Designing a small binder for a Bacillaceae hydrolase

A tryptophan on a helix is the landmark of this site on an alpha/beta fold hydrolase from Bacillaceae. Nearby lie greasy helical side chains and a strand that runs into a loop. The binder is a 91-residue miniprotein. All structures here, and every rise or fall in binding, are computational predictions that no measurement has confirmed.

Target sequence: MIIVEKSFLNNIPFLHIVNKNVQQKKLPLVIFTHGFTSAKEHNLHYAYLLAEKGFRVILPEAMYHGEREQGLTEKDLYSHFWEIVIKTIHELNDFKEYYVNEGLVDQEQIGLAGTSMGGIVTLGALTKYKWVKAAVSLMGMPAYEKFSHWQLEQLQSL

Starting binder: GVSRFTVIVTVEGQDITLIILVDEDGEIILIEPQFPPGGVQYYAIARRDDDGDVVLNLFREDDPDADEPVATLIIIVDTENDSVRVEVIEN

Modelled complex:
């Protein structure tokens, strides 16, 4: 049974998706960043498929989005685009540190994924952090089951 | 500072622009691929290779069953010449 849990880390709202039967084990981790003007809930379909493949999945809320929204217009939000990207890249490390320190993540099997803005975040994080094993940048792929299979293969290859 | 590089590569007859930010130590801190509007859409699976270079494997979004990328882009920072080059390997 796949469970979805909403929580906070350092006041950052996020969703945690995992198979209940293995939730206490060290699992491979995917942190999946949503796109510009989107929200963490919009990638639940990806998270479900990844969790069925045995991943622990984290869907964080980006600055100024969803539960962190501050009433900005889309134009004003866009003026913060690079601030949001850079801040999100830094926040990914907080999630990695937390789950590794809790003994819930195999730190050699951590991948990142993201759509649109989230894709830029994942590529930036790949270059910043040595703990990122693979990064997937999506523009709107319709084959979600194939995506989850690719993520698993990338984390398990060599 | 941060240096900004714009590299244009051609994949399947389309120009793809890569905006690459590099810090003072020669480390890549951000990569933004920009695809032409109305053209073929791609997704990228990225990793670091054994030399520490960023490798982008490009796949068509309209061919999700592909076993191989249509191109592999290797992003190489040359700190001696203050430059960035991208090697393109098409399949």
């Amino acid at each position: 049974m796949i469970i979805v849990e909403k929580s906070f880390l350092n006041n950052i709202p996020f969703l945690h998706i995992v198979n209940k039967n293995v939730q206490q084990k060290k699992l491979p981790l995917v942190i999946f960043t949503h796109g510009f003007t989107s929200a963490k809930e919009h990638n639940l379909h990806y998270a479900y498929l990844l969790a069925e493949k045995g991943f622990r999945v984290i869907l964080p809320e980006a600055m100024y989005h969803g539960e962190r929204e501050q009433g900005l217009t889309e134009k004003d939000l866009y003026s913060h685009f690079w601030e949001i990207v850079i801040k999100t890249i830094h926040e990914l490390n907080d999630f990695k540190e937390y789950y590794v320190n809790e003994g819930l993540v195999d730190q050699e099997q951590i991948g990142l994924a993201g759509t649109s803005m989230g894709g830029i975040v994942t590529l930036g994080a790949l270059t910043k952090y040595k703990w990122v094993k693979a990064a997937v940048s999506l523009m709107g792929m319709p084959a979600y089951e194939k995506f989850s299979h690719w993520q698993l293969e990338q984390l398990q290859s060599l | 500072g941060v240096s900004r590089f714009t590299v244009i590569v051609t994949v399947e007859g389309q120009d793809i622009t890569l905006i690459i930010l590099v810090d003072e130590d020669g480390e890549i801190i951000l990569i933004e691929p920009q695809f032409p509007p109305g053209g073929v859409q791609y997704y990228a699976i990225a990793r670091r290779d054994d030399d520490g270079d960023v490798v982008l494997n490009l796949f068509r979004e309209d061919d999700p069953d592909a076993d191989e990328p249509v191109a592999t882009l290797i992003i190489i920072v040359d700190t001696e010449n203050d430059s960035v080059r991208v090697e393109v390997i098409e399949n």

At the start, the binder's fourth strand pairs with the target's strand, Ala44 and Ala46 making backbone hydrogen bonds to target Ser137 and Ala135. Its third strand lies against the helices, with Leu30 on target Trp82 and Ile120. Each mutant is built from the best design so far and compared with it.

What does Glu32Asn/Arg47Phe do? Predicted affinity rises, and both edits are kept. Asn32, on the third strand, rests against target Ile120 as the glutamate did. Phe47, on the fourth, grazes target Leu126 and Lys133 much like the arginine. With contacts so similar, the gain may come from removing charges beside hydrophobic side chains, though neither edit can be credited alone.

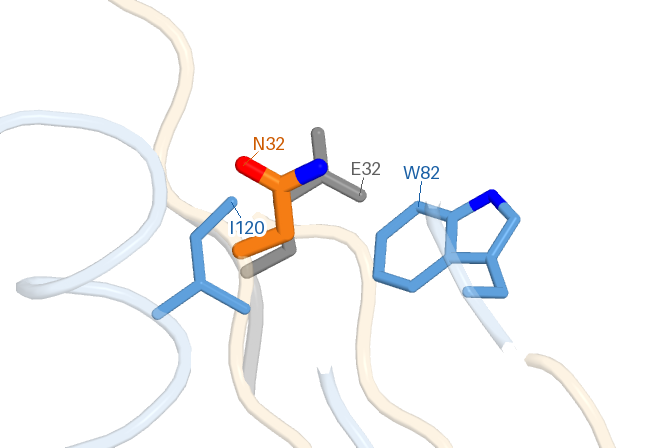
Glu32Asn beside target Trp82 and Ile120, with the old side chain gray, the new one orange and target residues blue. Throughout, dashed lines are the polar contacts of just the one model drawn; the text counts only contacts that most of the models share.

How does Pro33Met/Pro36Ala fare? It raises predicted affinity and becomes the best design so far. Met33 touches target Leu123 more lightly than the proline did, and loop position 36 makes no lasting contact either way. Binder Ala46, however, now nestles against target Ala135. Proline lacks a backbone NH and suits strands poorly, so its removal may let the sheet settle.

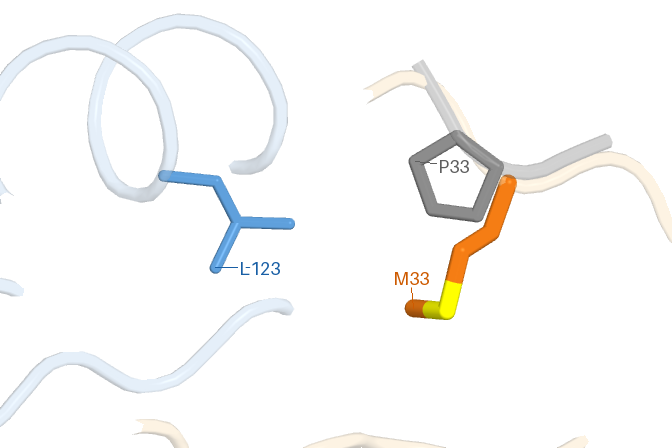
Pro33Met near target Leu123.

What follows from Ala46Ile/Arg48Ile, both on the fourth strand? Predicted affinity falls steeply, and the mutant is discarded. No reliable binding arrangement emerges. Previously, Ala46 paired with target Ala135, and Arg48 hydrogen-bonded to the backbone of target Thr127. A branched side chain might crowd the strand pairing, but either edit could be responsible.

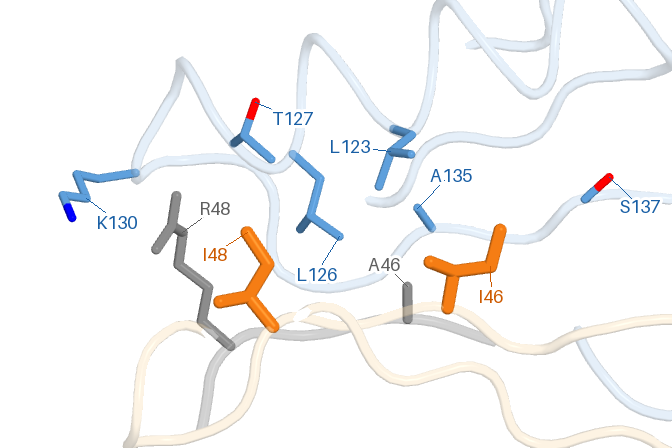
Ala46Ile/Arg48Ile with target Leu123, Leu126, Thr127, Lys130, Ala135 and Ser137.

What about Ile31Met/Val54Leu? Predicted affinity falls, so neither edit stays. Leu54, on the fifth strand, presses more firmly on target Leu126 and Thr127 than valine did. But Ile31 sat snugly on target Leu123, which methionine only skims, and binder Phe47 loses a contact with target Leu158. These losses may outweigh the added packing.

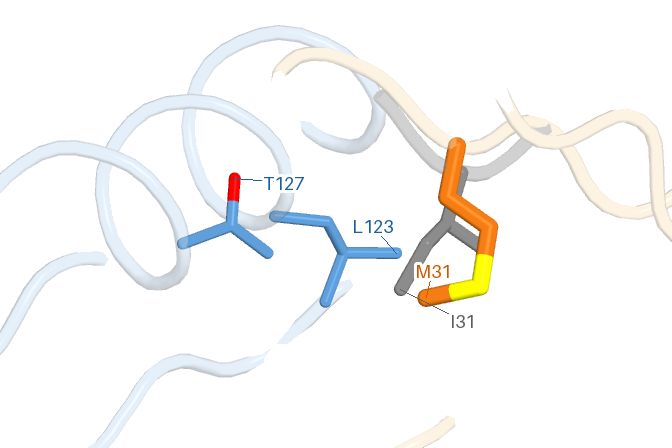
Ile31Met near target Leu123 and Thr127.

Where does Gly26Glu/Arg48Leu lead? To a rise in predicted affinity, and both edits carry forward. Loop residue 26 has no stable contact before or after. Leu48 gives up the arginine's hydrogen bond to target Thr127 and leans on target Leu126, while binder Phe47 leaves target Leu158. Arg48 lay close to target Lys130, so exchanging like-charge repulsion for hydrophobic contact plausibly helps. Evidently the arginine is dispensable.

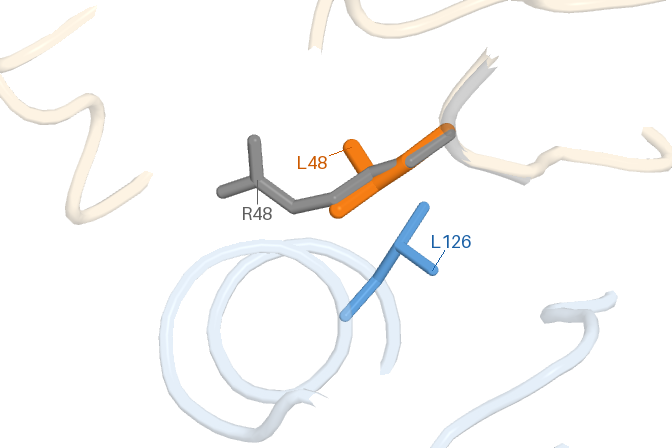
Arg48Leu beside target Leu126, with the old binder overlaid on the new pose.

How does Ile8Thr/Glu27Asp compare? Predicted affinity drops, and the pair is set aside. These positions, on the first and third strands, make no consistent contact with the target in either form, so contacts do not explain the result.

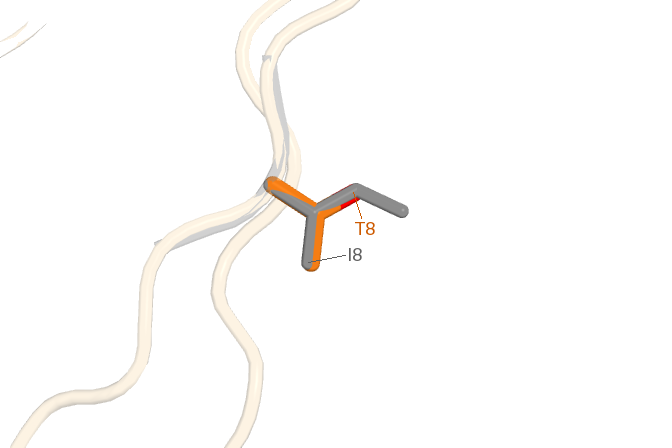
Ile8Thr, with the old binder overlaid on the new pose and no target residue near enough to draw.

What happens with Leu30Tyr/Ala46Ile? The fall in predicted affinity is large, and the mutant is rejected. Its placement on the target becomes uncertain. Leu30 had rested on target Trp82, and Ala46 on target Ala135. Ala46Ile has now accompanied this kind of failure twice, which casts suspicion on it without clearing its partners.

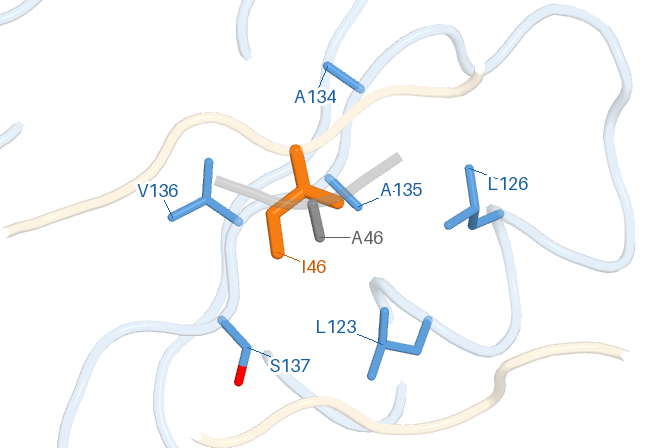
Ala46Ile among target Leu123, Leu126, Ala134, Ala135, Val136 and Ser137.

And Val2Ile/Leu30Tyr? Predicted affinity falls sharply, leaving the best design so far unchanged. Again there is no trustworthy model of the complex. Val2, on the first strand, had no regular contact with the target, making Tyr30 the likelier cause. Its ring and polar hydroxyl may not fit the greasy space that leucine occupies beside target Trp82.

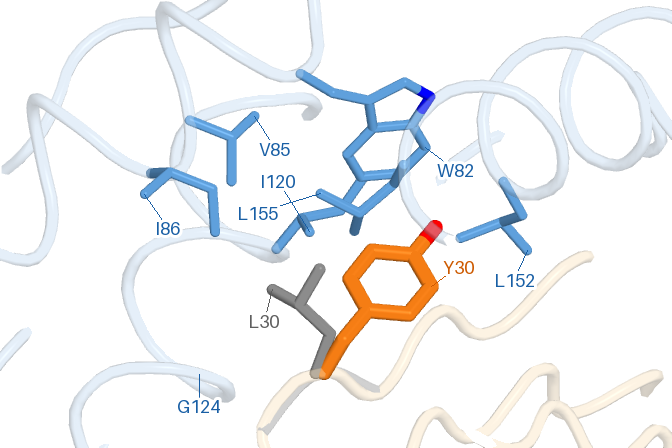
Leu30Tyr overlaid on the earlier design's pose, near target Trp82, Val85, Ile86 and Ile120.

What is the effect of Ala44Gly/Ile45Val on the fourth strand? It lowers predicted affinity and is not kept. Gly44 preserves the backbone bond to target Ser137, and Val45 sits closer against target Val136 than isoleucine did. Binder Ala46, though, loses its packing against target Ala135. Glycine's flexibility may loosen the paired strand.

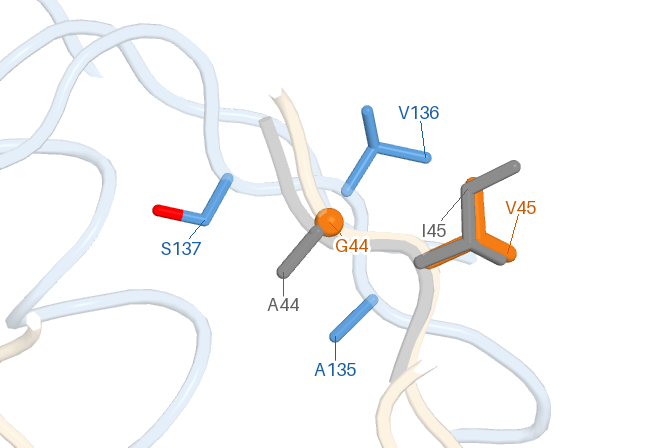
Ala44Gly/Ile45Val along target Ala135, Val136 and Ser137.

How does Gln34Glu/Phe47Arg turn out? Predicted affinity falls a long way, and both edits are dropped. Position 34, on the third strand, stays clear of the target. Arg47 brushes target Leu126 as phenylalanine did, but no longer reaches Lys133. Such small contact changes hardly explain the loss, though it agrees with the earlier gain when this arginine was removed.

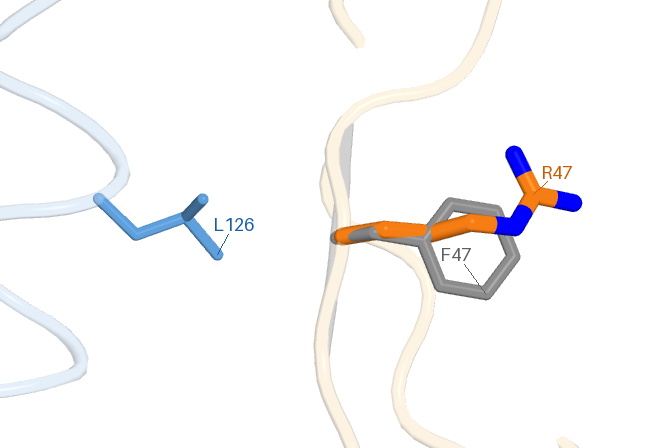
Phe47Arg near target Leu126, with the old binder overlaid on the new pose.

What comes of Ile28Ser/Ala46Phe? Predicted affinity declines, so the mutant goes no further. The binder repositions, and Phe46 keeps the backbone bond to target Ala135 while also reaching Leu123, Leu126, Val136 and Ser137. Bulk can therefore be accommodated here. Ser28, on the third strand, touches target Gly124 but lacks the isoleucine's packing and backbone bond at Thr127. Binder Leu21 newly meets target Trp82, and Glu26 meets target Ile86 and His90, yet the added contacts bring no net benefit.

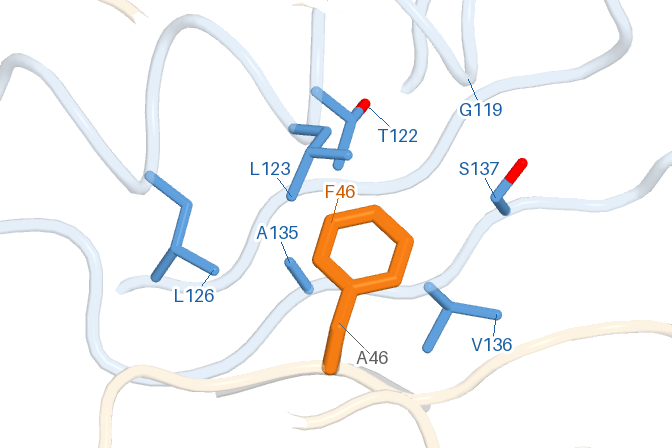
Ala46Phe near target Leu123, Leu126, Ala135, Val136 and Ser137.

What does Glu27Asp/Met33Tyr bring? Predicted affinity rises greatly, making this the best design so far. Met33 only grazed target Leu123 and Ser137, whereas Tyr33 hydrogen-bonds to Ser137, including its backbone, and lies against Met139. Asp27 comes into light contact with target Thr127 and Lys128. The binder settles differently: Leu21 reaches target Trp82 and Glu26 bonds to target His90 and Lys128, while Ile28 leaves target Thr127 and Ala46 loses its packing on target Ala135. Since Glu27Asp also appeared in a losing mutant, tyrosine, with both a ring and a hydroxyl to offer, is the likelier contributor.

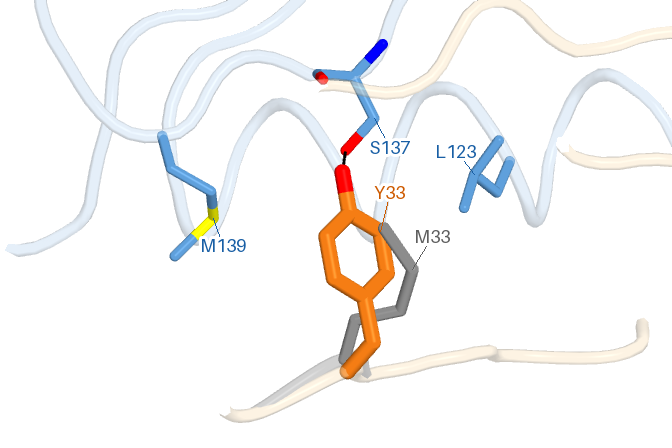
Met33Tyr with target Leu123, Ser137 and Met139, and the old binder overlaid on the new pose.

How do things stand with Glu26Asp/Tyr43Phe? Predicted affinity plunges, and the pair is rejected. Phe43, on the fourth strand, keeps the tyrosine's contact with target Leu138. Glu26 had touched target Ile86, hydrogen-bonded to His90 and formed a salt bridge with Lys128, and Asp26 does none of this. The binder moves, pulling Leu21 off target Trp82 and Ile28 off target Ile89 and Gly124. Aspartate may have the charge but not the reach.

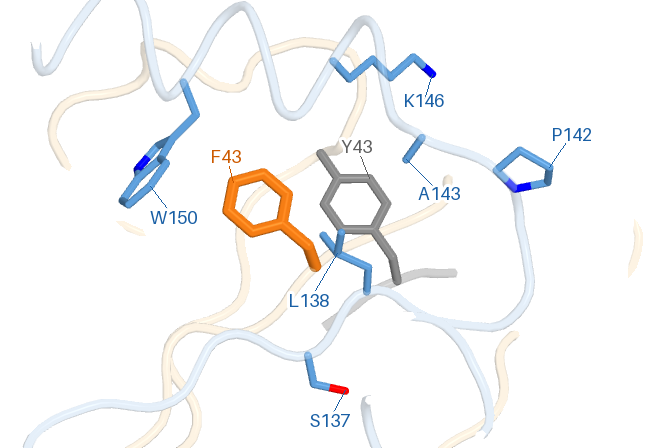
Tyr43Phe near target Leu138, Pro142, Ala143, Lys146 and Trp150.

What results from Asn32Glu/Phe59Ile? A large fall in predicted affinity, so neither is retained. Glu32 still lies on target Ile120, and Ile59, on the fifth strand, gains a contact with target Trp150. Binder Ile28 and Ala46 recover their older contacts, but Leu21 leaves target Trp82 and Glu26 loses its hydrogen bonds to target His90 and Lys128. A charge against Ile120 may be costly, consistent with the first mutant.

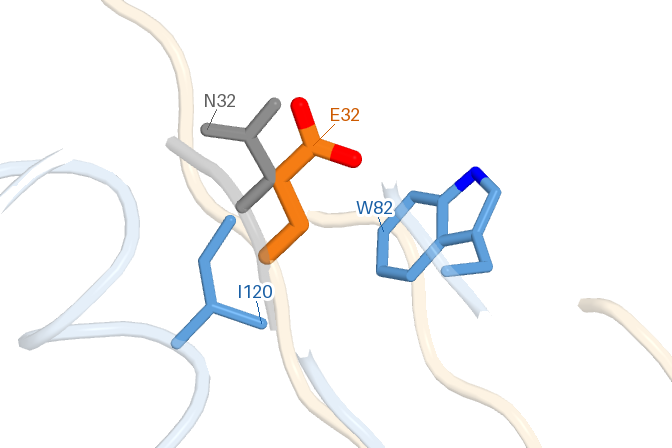
Asn32Glu beside target Trp82 and Ile120.

What does Glu26Val/Gln41Leu change? Predicted affinity falls, and the edits are not adopted. Loop position 41 remains out of contact. Val26 touches target His90 and keeps the backbone bond to Lys128, but loses the salt bridge, the hydrogen bond to His90 and the contact with Ile86. As with aspartate, the loss suggests that glutamate's length and charge work together.

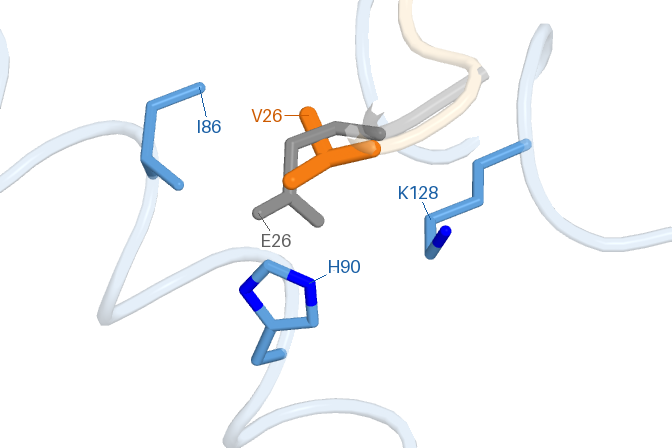
Glu26Val with target Ile86, His90 and Lys128.

The best design overall is the Glu27Asp/Met33Tyr mutant, which differs from the start by Gly26Glu/Glu27Asp/Glu32Asn/Pro33Tyr/Pro36Ala/Arg47Phe/Arg48Leu. Its predicted affinity is far higher than the starting binder's, and its interface is modelled with confidence.

Final binder: GVSRFTVIVTVEGQDITLIILVDEDEDIILINYQFAPGGVQYYAIAFLDDDGDVVLNLFREDDPDADEPVATLIIIVDTENDSVRVEVIEN

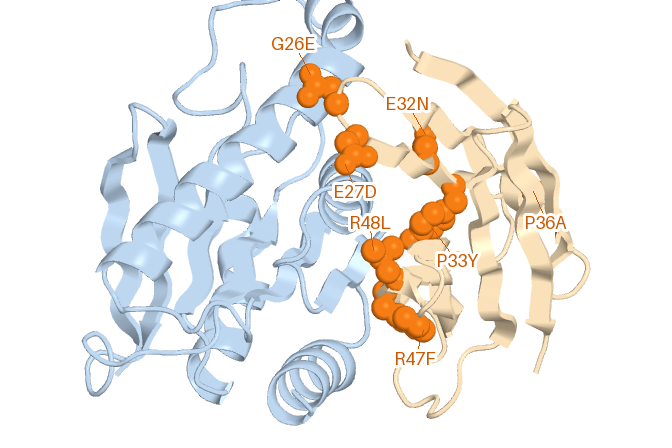
The final complex, with the target pale blue, the binder pale orange and side chains that differ from the start as orange spheres.

The predictions favor a binder that pairs its strand with target Ala135 and Ser137 through alanines at 46 and 44. They favor aliphatic side chains against the helices: Leu21 and Leu30 on target Trp82, Ile28 on Ile89, Ile31 on Leu123 and Leu48 on Leu126. Polar groups do best with specific partners, as with binder Tyr33 at target Ser137 and binder Glu26 at target His90 and Lys128. Because the edits came in pairs, the cautions are inferences: avoid charges at binder positions 32, 47 and 48, tyrosine at 30, glycine at 44, larger residues at 46, and a shorter side chain at 26.